A leucine, set between a pair of histidines and a glycine, marked our site on the target, a RecA-dependent recombination enhancement nuclease from an uncultured Caudovirales phage. Facing it was a minibinder of 83 residues. Nothing here was measured: the structures were predicted, and each outcome came from a computer's assessment of the modelled interface.

The target sequence was: MGLNPLKPIISNGMNGQIMTKDEQKRIRKIAEFGCILCHHQGNTGTPCEIHHIRRAGKRATAPTIGLCPVHHRFHAGIHHLGRKAWELHHSVTEESLLALTEKCLAG

The binder began as: MDLKRAFEIQEAILKVAEELGIDLRDVEFSESFLLSIEERVGVKITPEVVEEMKRLKREYAGSEYEEGSFAWDIAEYIVKKLQ

Modelled complex:
Amino acid sequence: MGLNPLKPIISNGMNGQIMTKDEQKRIRKIAEFGCILCHHQGNTGTPCEIHHIRRAGKRATAPTIGLCPVHHRFHAGIHHLGRKAWELHHSVTEESLLALTEKCLAG
Amino acid sequence: MDLKRAFEIQEAILKVAEELGIDLRDVEFSESFLLSIEERVGVKITPEVVEEMKRLKREYAGSEYEEGSFAWDIAEYIVKKLQ
């Protein structure tokens, strides 16, 4: 009696969004690094949430950065203020923060 | 433009919506909503401003950032009209 585990465990359900292994690694690195906007302001290591940048690139992919709850969802957050006001308020762009994220994660 | 004033008006719009339980994506520009904003920031929301708010609501339909971006564009319009 051989164990033959050829049965796939991959779900083909309609509900799943499947991230690549590379994206999973990136998200872990971002979570470990912390909020990129806090880092820009001189405070590294603030716990963050994952923010998807919809306006970067071709919309085929949505690159990610880390934003703490204050910069992500709360009073000073991009989802509270909207992108235009948020970028003016913090004197950044999503693109400049993405570039900074790439630099920081390359270490 | 007076960015500090624009931020104040944007925040008032968002705060009033939150306090009244209004989803800005579905806002109908009720008298209570408009008066609460006027009281909070000391501006008059004329019928001309209301028409621009309606135009902006239609423009931002389907946008992921509609509430904050919508409130900002309203605030920006009001501040520019005051200048």

At the outset, the binder's first helix placed F7 against target A85, L88 and H89, and L14 against target H80, while Q10 hydrogen-bonded to the backbone of that leucine, L81. From the binder's fourth helix, W72 rested on target K84, A85 and L88, and D73 formed a salt bridge with K84. Binder E64, in a loop, paired with target R54. Every mutant was made from, and compared with, the best binder so far, which I'll call the baseline.

We began with F7Y and E64R, and predicted affinity was far lower. The mutant had no reliable placement on the target, so I can only reason from the old contacts. Tyrosine added a hydroxyl to a ring lying against target A85, L88 and H89, and arginine put a positive charge opposite target R54. Either could have hurt.

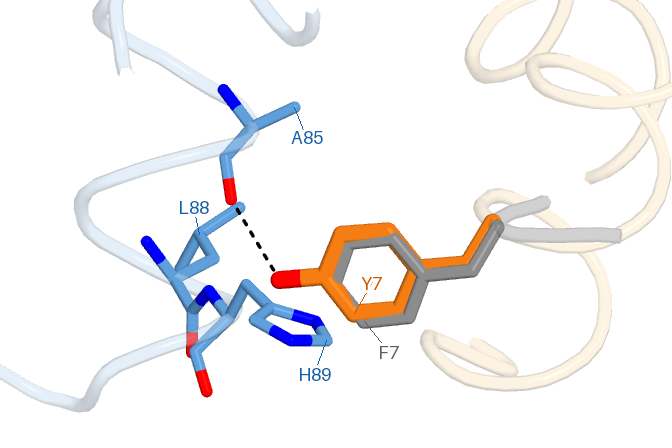
F7Y near target A85, L88 and H89, with the old side chain in gray, the new one in orange and target residues in blue. The close-ups each come from a single predicted structure, whose polar contacts are dashed; the description keeps to bonds found in a majority of the models.

Y65L with G68V also gave much lower predicted affinity. No convincing complex emerged. Binder Y65, in the loop, had only grazed target H79, and G68, in the fourth helix, had grazed target H80, L81 and G82. Glycine may have allowed a close approach that valine obstructed.

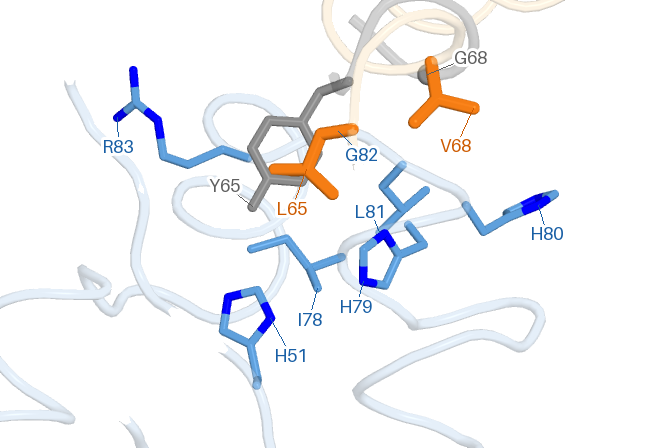
G68V and Y65L beside target H79, H80, L81 and G82.

With F7E and E64K, predicted affinity again fell steeply. The binder's position became uncertain. Glutamate brought charge to a largely nonpolar contact, while lysine presumably repelled target R54. The starting design remained the baseline.

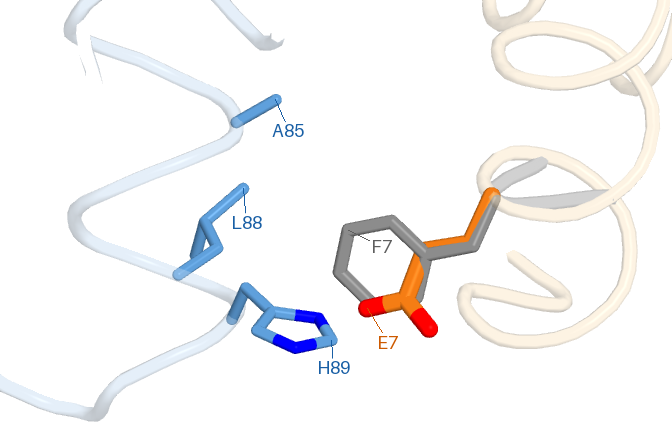
F7E, overlaid on the baseline pose, with target A85, L88 and H89.

Next came Q10H and S69D, for which predicted affinity was higher. Binder H10 preserved the hydrogen bond to the backbone of target L81 and added packing against that residue. In the fourth helix, S69 had merely brushed the target, whereas D69 nestled against target G82 and R83 and hydrogen-bonded to the backbone of R83 and K84. A carboxylate is well suited to accepting bonds from backbone NH groups near a helix's start. Binder E66 also came to rest on target H79. Either mutation could have helped, and both entered the baseline.

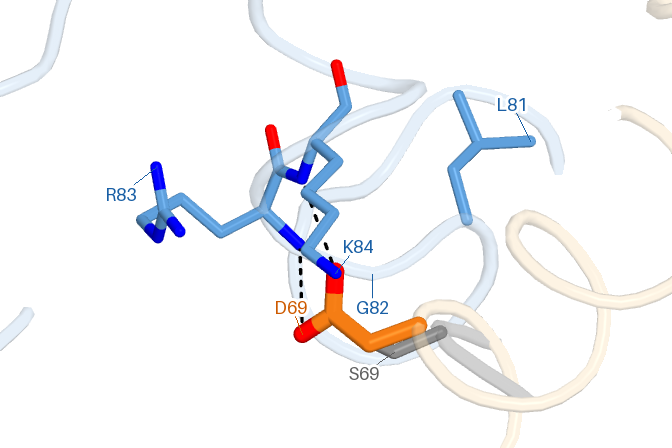
S69D with target L81, G82, R83 and K84.

Combining H10A with E66D left predicted affinity far lower. There was no dependable pose to inspect. Alanine could not offer histidine's side-chain bond to target L81, and aspartate shortened a loop residue that had been touching and hydrogen-bonding to target H79.

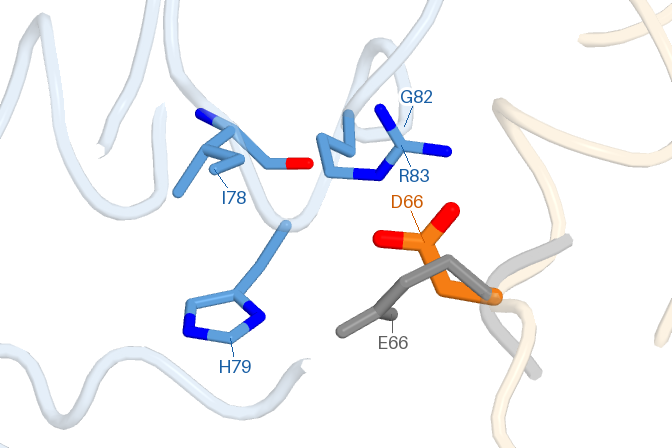
E66D, superimposed on the baseline pose, near target I78, H79, G82 and R83.

G68Y and D69Y lowered predicted affinity sharply. This mutant found no clear seat either. Bulky rings replaced a glycine lying near target L81 and the aspartate holding the backbone of target R83 and K84, so crowding and lost hydrogen bonds were both plausible.

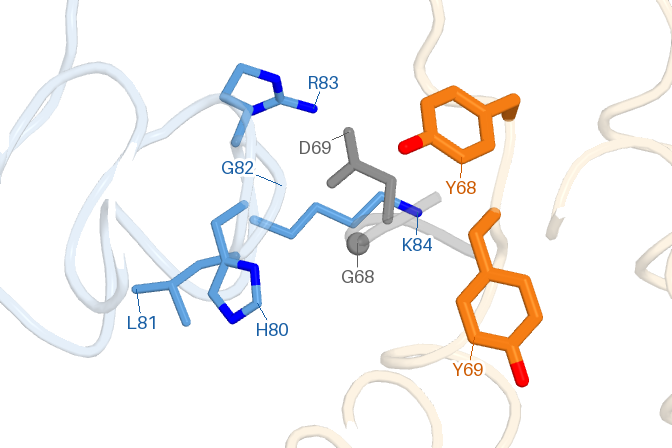
D69Y and G68Y, placed on the baseline pose, beside target H80 through K84.

For L3W with D73S, predicted affinity was essentially unchanged. Near the binder's N terminus, tryptophan leaned on target L88, which leucine had hardly reached. Serine gave up the salt bridge to target K84, and binder E64 lost its bridge to target R54. Gains and losses may have cancelled, or these contacts may have mattered little. We kept the baseline.

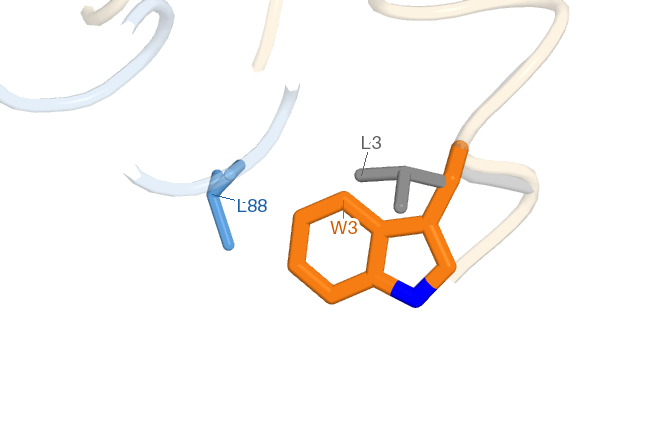
L3W at target L88, with the old binder overlaid on the new pose.

When the mutations were L3V and D69A, predicted affinity was lower. Valine lost an already faint contact with target L88. Alanine only skimmed target L81 and G82, without aspartate's bonds to the backbone of R83 and K84. That looked like the greater loss, although the mutations weren't separated.

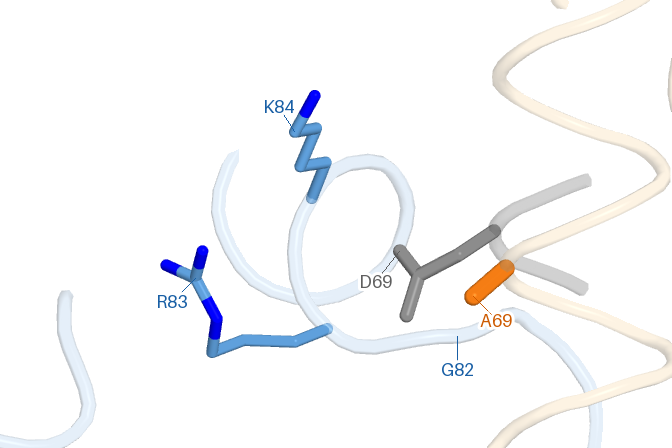
D69A next to target G82, R83 and K84.

H10N together with W72F brought a large drop in predicted affinity. The complex could not be modelled with confidence. Asparagine offered less surface than histidine to target L81, and phenylalanine less than tryptophan to target K84, A85 and L88. Shrinking both may have left too little packing.

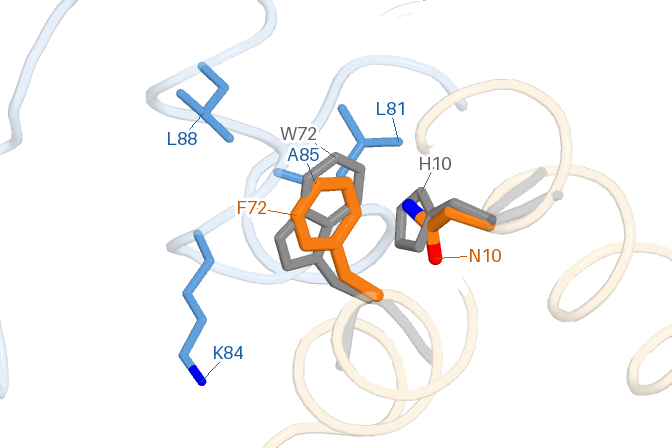
W72F and H10N, overlaid on the baseline pose, with target L81, K84, A85 and L88.

F7L and D73M left predicted affinity about level. The baseline's F7 had lain against target L88 and H89; leucine touched A85 and L88, and binder H10 now reached A85 too. Methionine made no lasting target contact, and binder D69 lost its bond to the backbone of target K84. Apparently neither the ring nor the salt bridge was indispensable, but the baseline stood.

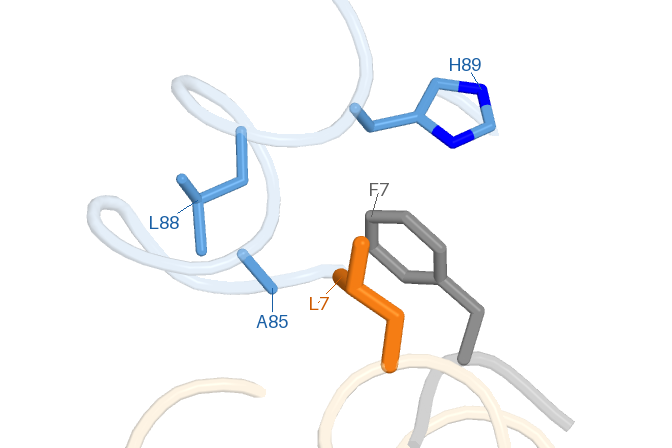
F7L against target A85, L88 and H89.

We then had L3W and H10Y, with much lower predicted affinity. No trustworthy pose remained. Since L3W had been tolerated earlier, suspicion fell on tyrosine, perhaps too long to reproduce histidine's bond to the backbone of target L81.

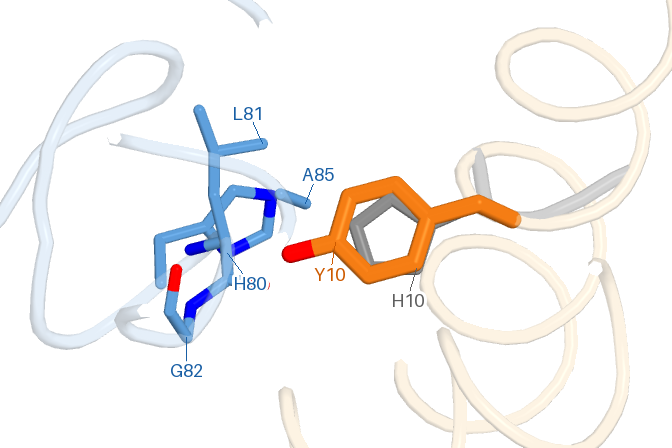
H10Y, superimposed on the baseline pose, near target H80, L81, G82 and A85.

F7V with D69N sent predicted affinity far lower. The binder again failed to settle. Valine may have been too short to cover target L88. Asparagine kept aspartate's shape but lacked its charge, probably making it a poorer partner for the backbone of target R83 and K84.

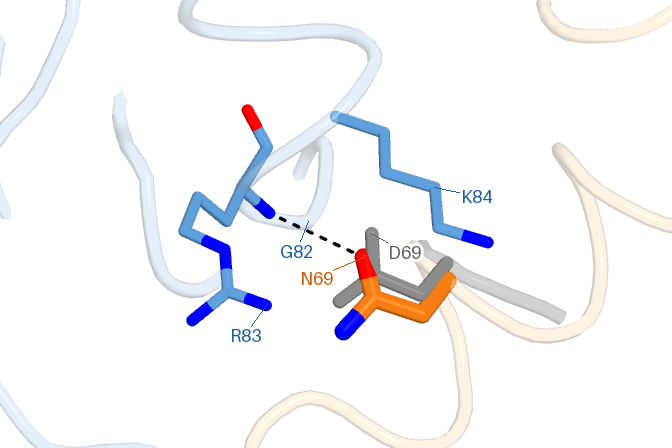
D69N beside target G82, R83 and K84.

With R25H and E64D, predicted affinity was higher. Binder position 25, in a loop, had no persistent target contact before or after, and the shorter D64 only grazed target R54, where glutamate had formed a salt bridge. The contacts did not explain this gain. Both mutations were carried into the baseline.

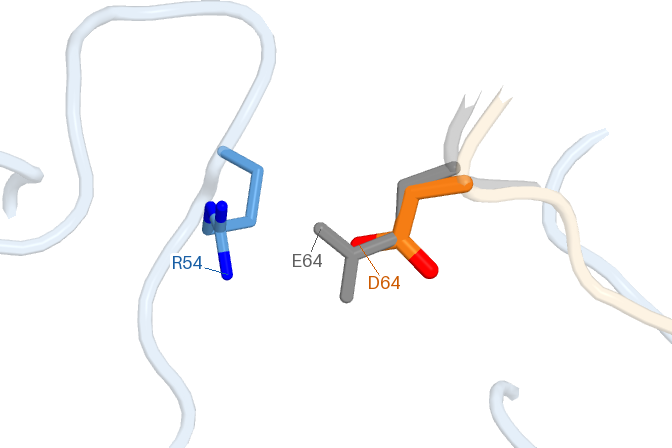
E64D opposite target R54.

The mutant carrying G68T and D69T had far lower predicted affinity. Its placement was unresolved. Branched threonines replaced the glycine near target L81 and the aspartate bonded to the backbone of target R83 and K84. Every replacement of G68 had now accompanied a steep fall, suggesting limited room, though each came with another mutation.

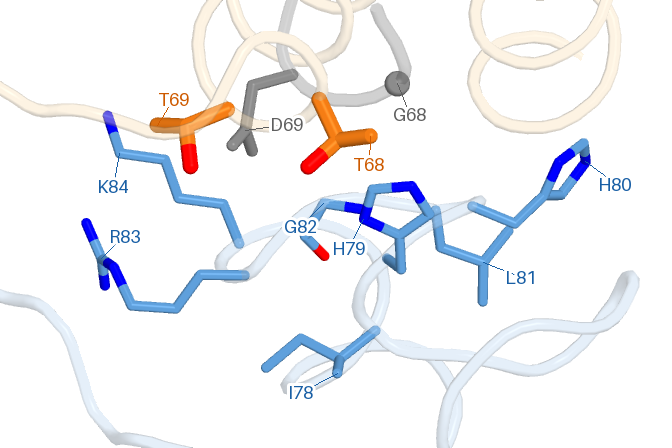
D69T and G68T along target I78 through K84.

F7L returned, paired with D73G, and predicted affinity was lower. Leucine again touched target A85 and L88, while binder L3 gained contact with L88 and H10 with A85. Target K84, however, lost its salt bridge to position 73 and its hydrogen bonds with binder Y60 and D69. Serine and methionine had been tolerated at 73, so glycine may have loosened the fourth helix, although the baseline had also changed since then.

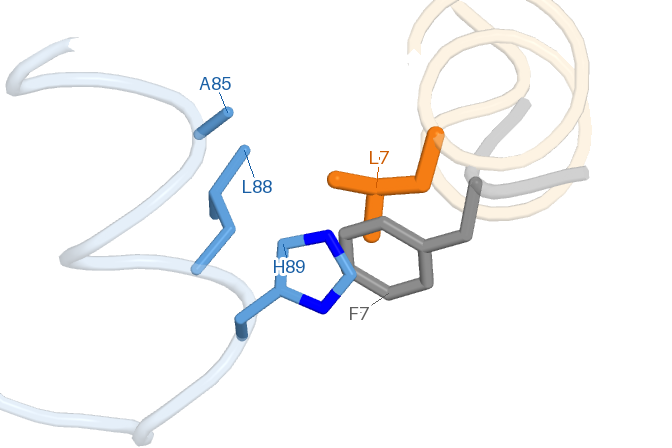
F7L alongside target A85, L88 and H89.

Y65F and E66F made predicted affinity higher. Binder E66 had touched target H79 and G82, with a hydrogen bond to H79. Phenylalanine gave up that bond but spread across target R54, I78, H79, G82 and R83, where a flat ring could suit the histidine, isoleucine and arginine side chains. F65 just brushed target R54, where tyrosine had made no stable contact. Binder F7 regained target A85, while Y60 lost its bond to target K84. The contacts pointed to F66, without isolating it, and both mutations were kept.

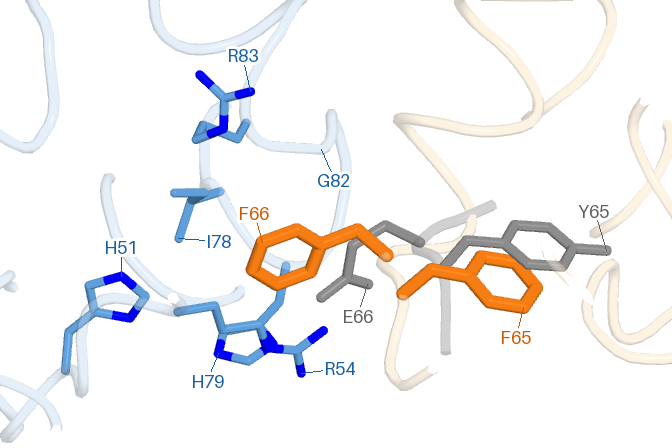
E66F and Y65F with target H51, R54, I78, H79, G82 and R83.

That mutant was the best overall, combining Q10H, R25H, E64D, Y65F, E66F and S69D. Its predicted affinity was far higher than the starting design's, and its confidently modelled interface showed D64 in a salt bridge with target R54.

Its sequence was: MDLKRAFEIHEAILKVAEELGIDLHDVEFSESFLLSIEERVGVKITPEVVEEMKRLKREYAGSDFFEGDFAWDIAEYIVKKLQ

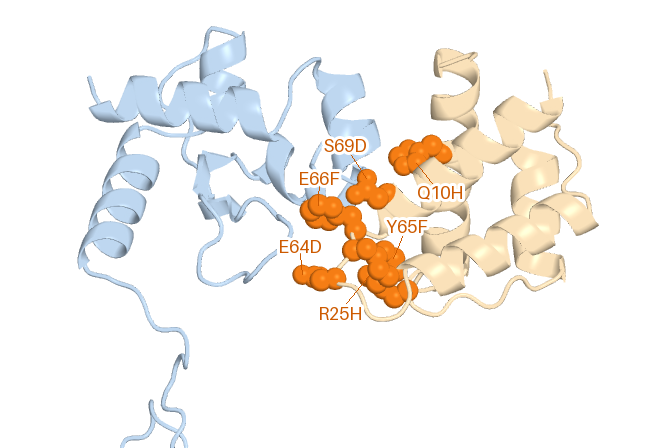
The whole final complex, with the target in pale blue, the binder in pale orange and side chains changed from the start as orange spheres.

So what did this target want? The predictions favored histidine at binder position 10 to bond to and cover target L81, aspartate at 69 for the backbone of target R83 and K84, and phenylalanine at 66 for the patch around target I78 and H79. Phenylalanine or leucine at 7 and tryptophan at 72 covered target A85 and L88, while L14, never varied, sat on target H80. An acidic residue at 64 suited target R54, whereas the salt bridge from 73 appeared optional.

With the caution that mutations always came in pairs, the predictions argued against positive charge at 64, anything larger than glycine at 68, and glycine at 73. They also disfavored polar or short side chains at 7, a smaller ring at 72, and giving up H10 or D69.